Client: Which surface does this minibinder cover on its target, a Nudix hydrolase domain-containing protein from Pseudomonadota?

Target: MITSDIANDKRIIVDGDRFLQVGGLVYRINENNVEYLTITSRGTGRWIIPKGWPIPGMTLPQAALREAYEEAGIRGIVKKSSLGSYHYTKLDLPPGENGNFKVYVYAIYYSHQEKKWPERGQRIFEWVSPQVAAKRVAEPQLKDILLKYNPL

Starting binder: SLSELKTPEERKRVALENLANYGVIKKEEIPNFTKESAEKLARKFGYDTGQEFLEVQFPTYIESQ

This is the structural model for those sequences.
């Protein structure tokens, strides 16, 4: 598994034709209830989890933690092992550009949200139940991760 | 962060204060934080060693001492 290894390149191809990305499943526990952070994508406004490219010099969990900070201001503790992965296709690209992605998902135990972060004001964010999170995201494999993971 | 001329002990203290601020440990635990304490946290979050756990979470952490 390459999920704990330090990334050598930002643009890594897996499964023959998919760009590798990392995602942060940010969770908090409120009186035995699990809540997940969902955010809107900047382009289409669809509900997603924080995600982005590998960062050279960082492990994949570290990159996922950094994306959660940059996109949603999140500080917390990232777990080492991936929860699984999901595919998505970005349709809105110039002709000939590869829009196929595989996102490895890492659980992030929520501590707090900073008052300022790079993308503040560019995205809506909501804390929701696993069932609501699974309903609102588009990707079947991500829905499955959201419904199956139990951080309790 | 690495450009700062902090000692290893100061970097360790900052990492432990961050863990306490994150609610992962209590502030009272900081004076008695040991290698075993770090190993316990590593197991909780799925890491092989306490050093790996702290270095992933706090890249400026130095285990020397």
């Amino acid at each position: 598994m390459i999920t704990s290894d330090i990334a050598n390149d930002k643009r890594i191809i897996v499964d023959g034709d998919r760009f590798l990305q990392v995602g942060g499943l940010v969770y908090r526990i409120n009186e035995n209830n699990v809540e997940y952070l969902t955010i809107t994508s900047r382009g289409t406004g669809r509900w997603i989890i924080p995600k982005g490219w590998p960062i050279p010099g960082m492990t994949l969990p570290q990159a996922a933690l950094r994306e959660a900070y940059e996109e949603a201001g999140i500080r917390g503790i990232v777990k080492k092992s991936s929860l699984g992965s999901y595919h998505y296709t970005k349709l809105d690209l110039p002709p000939g550009e590869n829009g196929n992605f595989k996102v490895y998902v890492y659980a992030i135990y929520y501590s707090h949200q900073e008052k300022k972060w790079p993308e503040r004001g560019q995205r809506i964010f909501e804390w929701v139940s696993p069932q609501v999170a699974a309903k609102r995201v588009a990707e079947p494999q991500l829905k499955d991760i959201l419904l199956k993971y139990n951080p309790l | 962060s690495l450009s700062e001329l902090k000692t290893p002990e100061e970097r360790k203290r900052v990492a432990l204060e961050n863990l306490a601020n994150y609610g992962v440990i209590k502030k009272e635990e900081i004076p008695n934080f040991t290698k075993e304490s770090a190993e316990k946290l590593a197991r909780k979050f799925g890491y092989d060693t306490g050093q790996e756990f702290l270095e992933v979470q706090f890249p400026t952490y130095i285990e020397s001492q």

Consultant: Mainly the target's stretch from Arg75 to Lys80, the strand bearing Tyr109, Ser111 and His112, and Gln62 on a helix. All structures and binding outcomes here are computed, not measured.

Client: Does F45I/V56Q outperform the starting design?

Consultant: No, it is predicted to bind far worse. The binder's Phe45 rests against target Ile77, Lys79 and Tyr109, while its Val56 touches target Gln62. Losing the broad ring may matter, but no reliable pose emerges to show the new contacts.

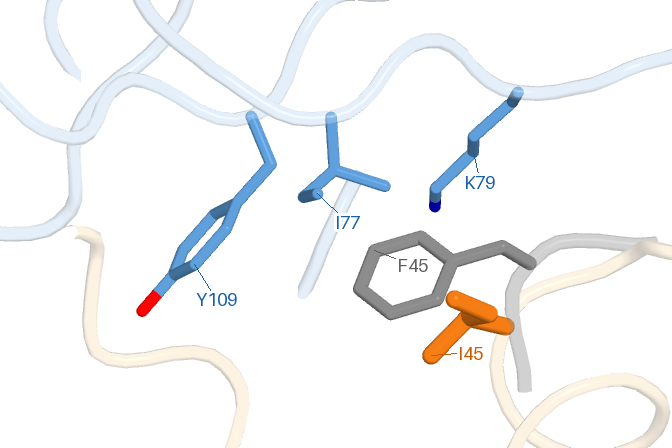
F45I overlaid on the earlier pose near target Ile77, Lys79 and Tyr109, with the old side chain gray, the new orange and the target's residues blue. The close-ups each come from a single predicted structure, whose polar contacts are dashed; a bond that most other predictions lack is treated as absent in the text.

Client: Would Y47F/E52Y be a gain or a loss?

Consultant: A large predicted loss, with the placement uncertain. Binder Tyr47 hydrogen-bonds to target Val78's backbone, and binder Glu52 forms a salt bridge with target Lys80. Removing both hydroxyl and charge probably undermines those links.

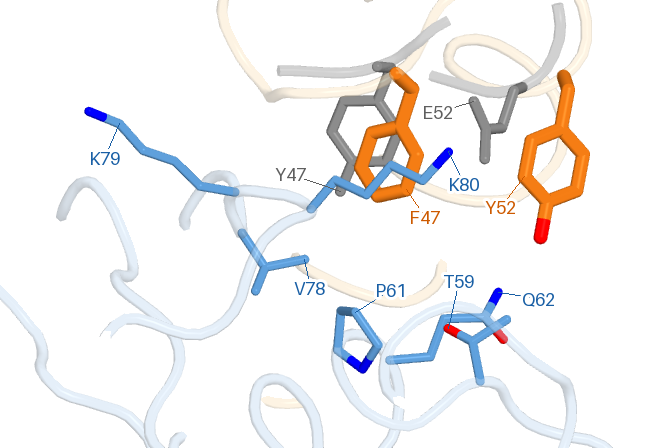
Y47F/E52Y overlaid on the earlier pose near target Gln62, Val78, Lys79 and Lys80.

Client: Would Y22S/Y47E make the binder better?

Consultant: Probably not; it looks far worse and has no dependable pose. Binder Tyr22 spreads across target Arg75, Gly76, Ile77, Ser111 and His112, an area serine could hardly cover. Tyr47's ring disappears too.

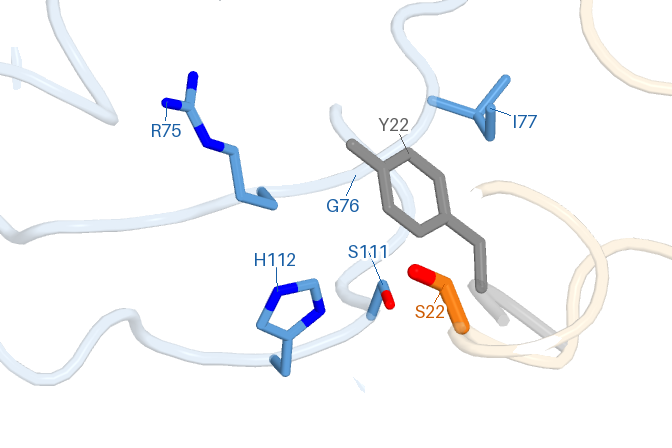
Y22S overlaid on the earlier pose near target Arg75, Gly76, Ile77, Ser111 and His112.

Client: Is Y22N/F53W/E55H/P59F worth it?

Consultant: Probably not; binding is predicted to fall sharply. The binder loses Tyr22 and enlarges Phe53, which leans on target Ile77; its Glu55 and Pro59 only graze target Gln62. Without a trustworthy pose, the cause stays open.

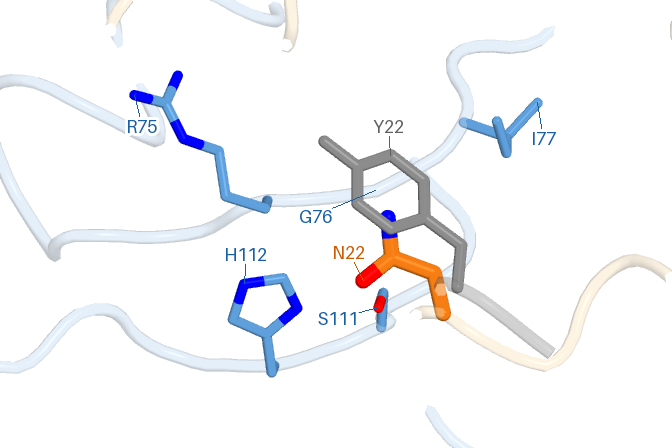
Y22N overlaid on the earlier pose near target Arg75, Ile77 and His112.

Client: Tell me whether L19K/Y22F/Y47R/V56L gains or loses affinity.

Consultant: It loses heavily in the prediction, and its position is unresolved. The binder keeps a ring at 22 but surrenders Tyr47 and enlarges Val56. Replacing Leu19, which brushes target Ile77, also adds positive charge near an already basic patch, plausibly a poor match.

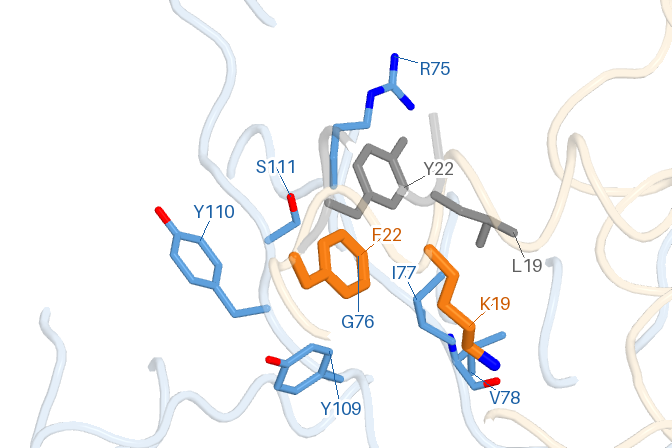
Y22F and L19K overlaid on the earlier pose near target Arg75, Ile77 and Ser111.

Client: Does Y47Q/P59L beat the starting design?

Consultant: No, it is expected to do far worse, with no convincing pose. Glutamine can hydrogen-bond, but probably cannot reproduce how the binder's Tyr47 reaches target Val78 while lying against Lys79 and Lys80. The proline change may contribute too.

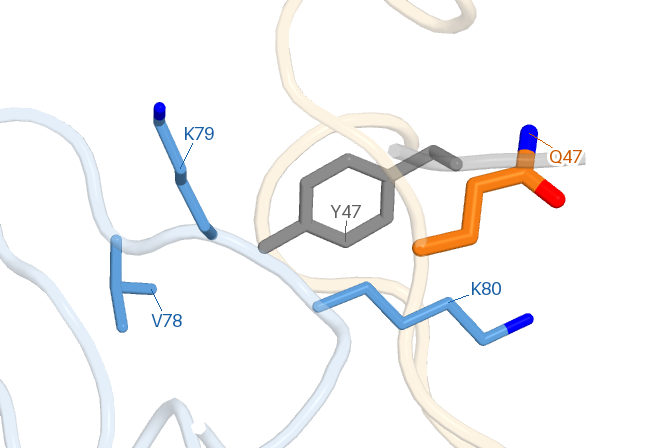
Y47Q overlaid on the earlier pose near target Val78, Lys79 and Lys80.

Client: Is V14I/N18L/V56A/E63N a gain or a loss?

Consultant: A predicted gain, making it the current lead. Binder Ala56 keeps the backbone hydrogen bond to target Gln62 but gives up valine's packing. The other three positions make no lasting target contact before or after, so the contacts don't explain the gain.

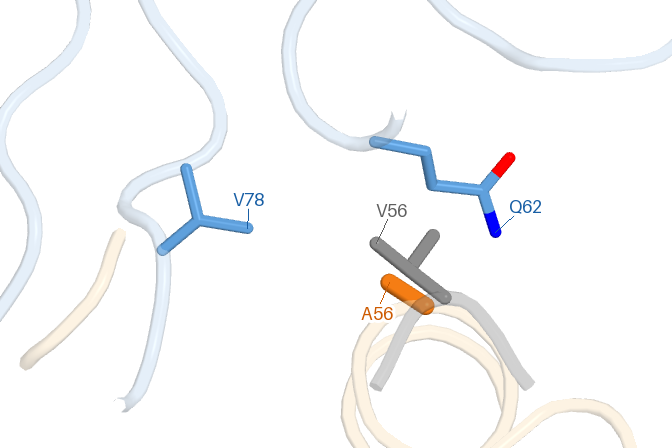
V56A near target Gln62 and Val78.

Client: Would V24G/F45W/Y47D/Q57N improve on the current lead?

Consultant: Probably not; it looks far worse and lacks a settled pose. Binder Val24, Phe45 and Gln57 all touch target Ile77, while Tyr47 and Gln57 hydrogen-bond to target Val78's backbone. Reshaping all four likely spoils that fit.

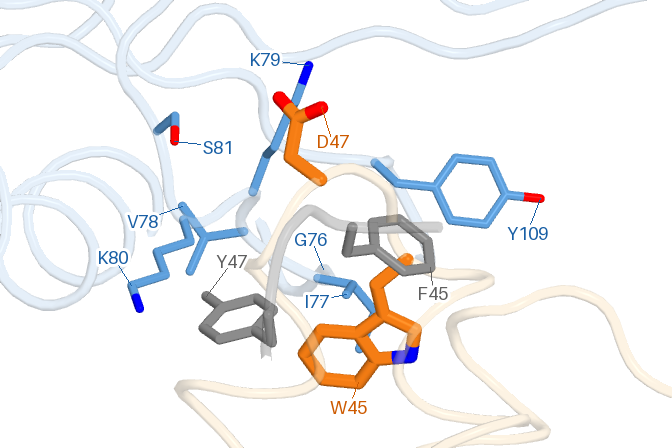
F45W and Y47D overlaid on the earlier pose near target Ile77, Val78, Lys80 and Tyr109.

Client: Is N21Q/F45V/E52G/P59R worthwhile?

Consultant: Probably not; a steep drop is predicted, with the placement doubtful. Binder Asn21 and Pro59 only skim the target, so the likelier costs are Phe45's ring and Glu52's charge.

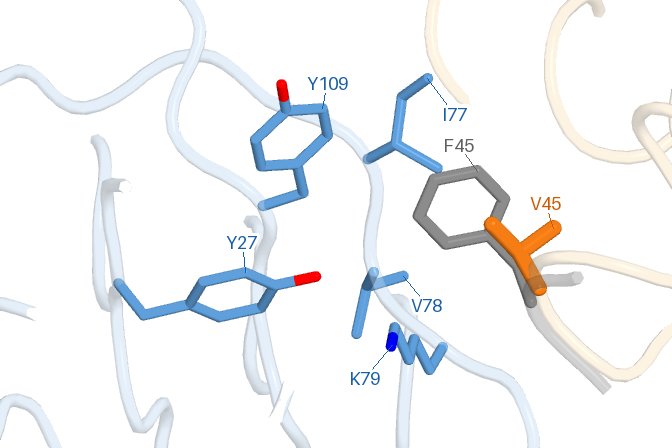
F45V near target Ile77, Lys79 and Tyr109.

Client: Does L19F/V24S/F45Y/E52K gain or lose affinity?

Consultant: It loses a great deal of predicted affinity, and no firm pose emerges. Three of the binder's hydrophobic residues around target Ile77 change size or polarity, and its new Lys52 could repel target Lys80.

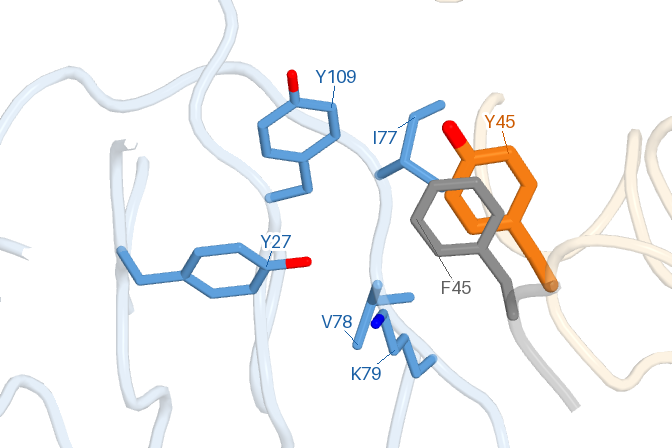
F45Y near target Tyr27, Ile77, Lys79 and Tyr109.

Client: Does L19V/E52L outperform the current lead?

Consultant: No, it is modelled as far worse. Binder Val19 still grazes target Ile77, but Leu52 loses both the salt bridge and the packing with target Lys80. The binder shifts, breaking its Tyr47, Ala56 and Gln57 contacts with target Lys79, Gln62 and Ile77, respectively. The acid may help hold it in register.

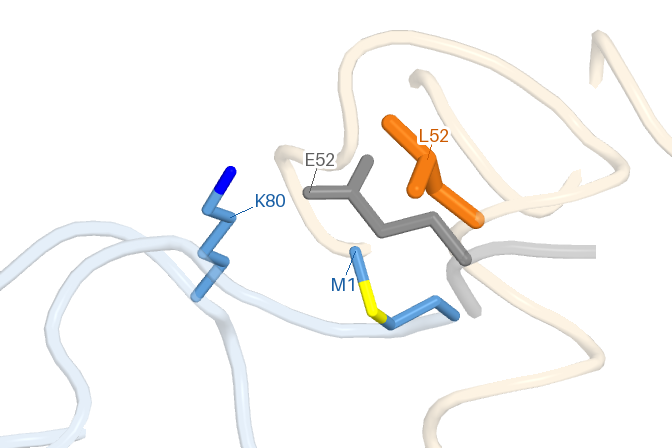
E52L with target Met1 and Lys80.

Client: Would R13Q/P59Q be a gain or a loss?

Consultant: A large predicted gain, and it becomes the current lead. Binder position 13 stays off the target, and Gln59, like the proline, merely brushes target Gln62. However, binder Thr60 now hydrogen-bonds to Gln62 and packs against target Leu65, and binder Asn63 reaches target Met58. Tyr47 loses its Lys79 contact, and Gln57 its bond to Val78.

Removing proline may let the third helix settle against the target. Yet the other variants replacing it lose, all with additional changes, and R13Q may share the credit.

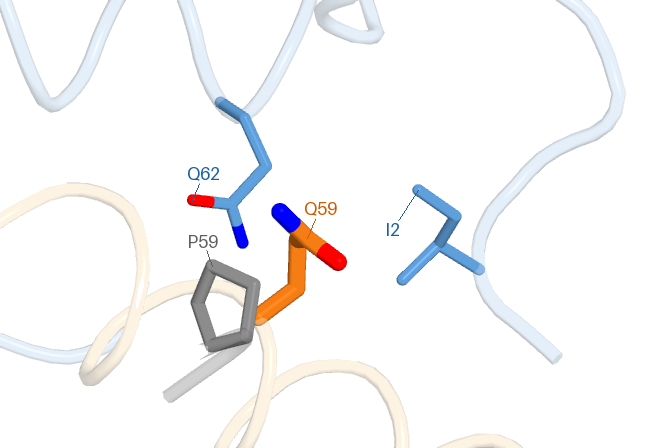
P59Q with target Ile2 and Gln62.

Client: Would Y22N/F45N/E52F/T60Q make the binder better?

Consultant: Probably not; it looks far worse, with no credible pose. It strips two binder rings, the Glu52 salt bridge and the threonine that now meets target Gln62 and Leu65. Any of these could matter.

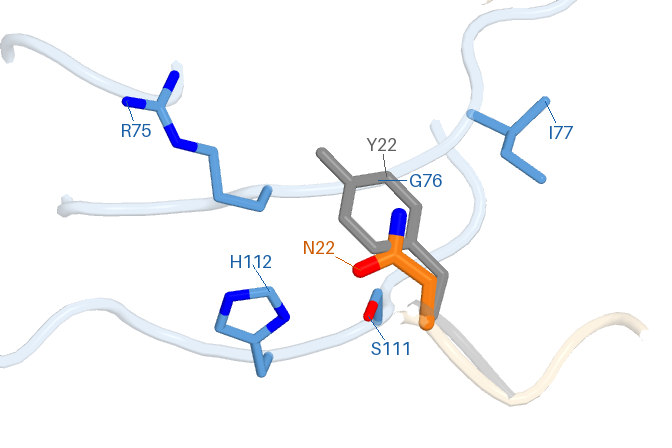
Y22N overlaid on the earlier pose near target Arg75, Gly76, Ser111 and His112.

Client: Is K44R/F45Y/Y47Q/D48N worth making?

Consultant: Probably not; predicted binding drops steeply and the pose is uncertain. Binder Lys44 only skims target Lys79. More likely costs are neutralizing Asp48, the binder's other salt bridge to target Lys80, and altering both neighboring rings.

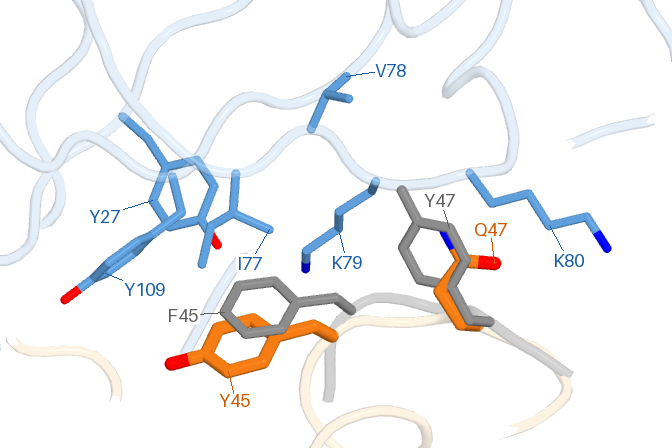
F45Y and Y47Q overlaid on the earlier pose near target Ile77, Val78, Lys79 and Lys80.

Client: Does K44E/F45M/F53D/E55L gain or lose affinity?

Consultant: It is predicted to lose badly, without a dependable placement. Binder Glu44 might suit target Lys79, but both phenylalanines against target Ile77 are gone, and aspartate is a poor partner for that hydrocarbon side chain.

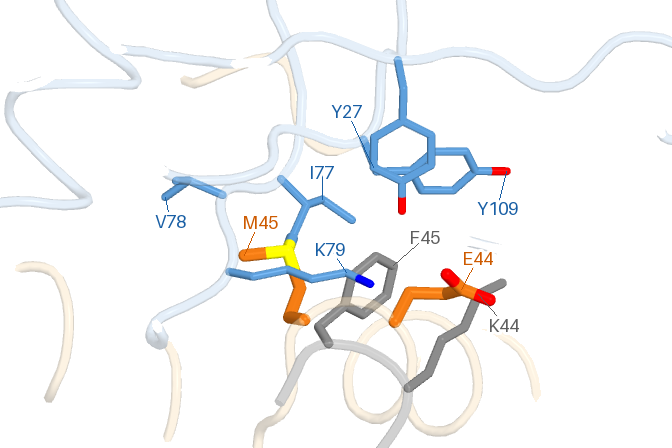
F45M and K44E near target Ile77, Lys79 and Tyr109.

Client: Does F45I/E55I beat the current lead?

Consultant: No, it is computed to be far worse. Binder Ile45 only grazes target Ile77 and Lys79 and misses Tyr109, and binder Phe53 also loses Ile77. Position 55 has no lasting contact either way, which suggests that hydrophobicity alone cannot replace Phe45's shape.

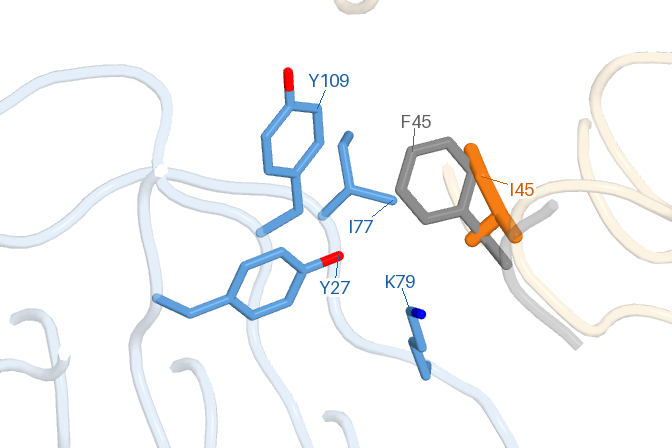
F45I near target Tyr27, Ile77, Lys79 and Tyr109.

Client: Is V24E/Q51E a gain or a loss?

Consultant: Neither; predicted binding is about the same, so the current lead stays. Binder Glu24 touches target Ile77 as valine does, perhaps through its methylene groups, and position 51 remains off the interface.

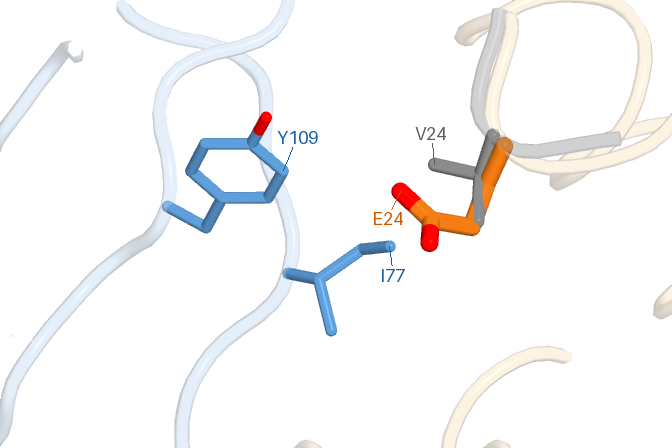
V24E near target Ile77 and Tyr109.

Client: Which design comes out best overall?

Consultant: The one carrying R13Q/V14I/N18L/V56A/P59Q/E63N, predicted to bind far better than the start, with a confidently modelled interface.

Final binder: SLSELKTPEERKQIALELLANYGVIKKEEIPNFTKESAEKLARKFGYDTGQEFLEAQFQTYINSQ

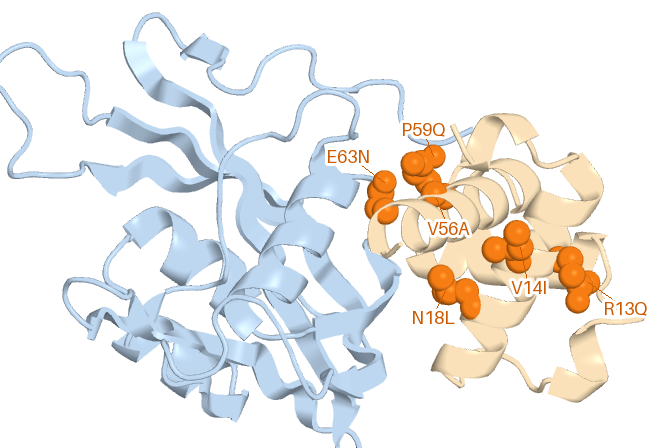
The whole final complex, with the target pale blue, the binder pale orange and side chains that differ from the start as orange spheres.

Client: So what does this target want from a binder?

Consultant: The predictions favor keeping the binder's aromatic rings: Phe45 and Phe53 against target Ile77, Tyr22 over Arg75, Gly76, Ser111 and His112, and Tyr47 hydrogen-bonded to Val78's backbone. They also favor acids at binder positions 48 and 52, flanking target Lys80. Position 24 accepts valine or glutamate.

Along the binder's third helix, they favor small Ala56, Gln59 in place of proline, and polar Thr60 and Asn63. Residues 56, 60 and 63 all hydrogen-bond to target Gln62, and the last two extend the interface to target Leu65, Met58 and Arg66.

They disfavor replacing those rings, even with similar ones, or removing the charges facing Lys80. Since every variant combines changes, these preferences remain inferences.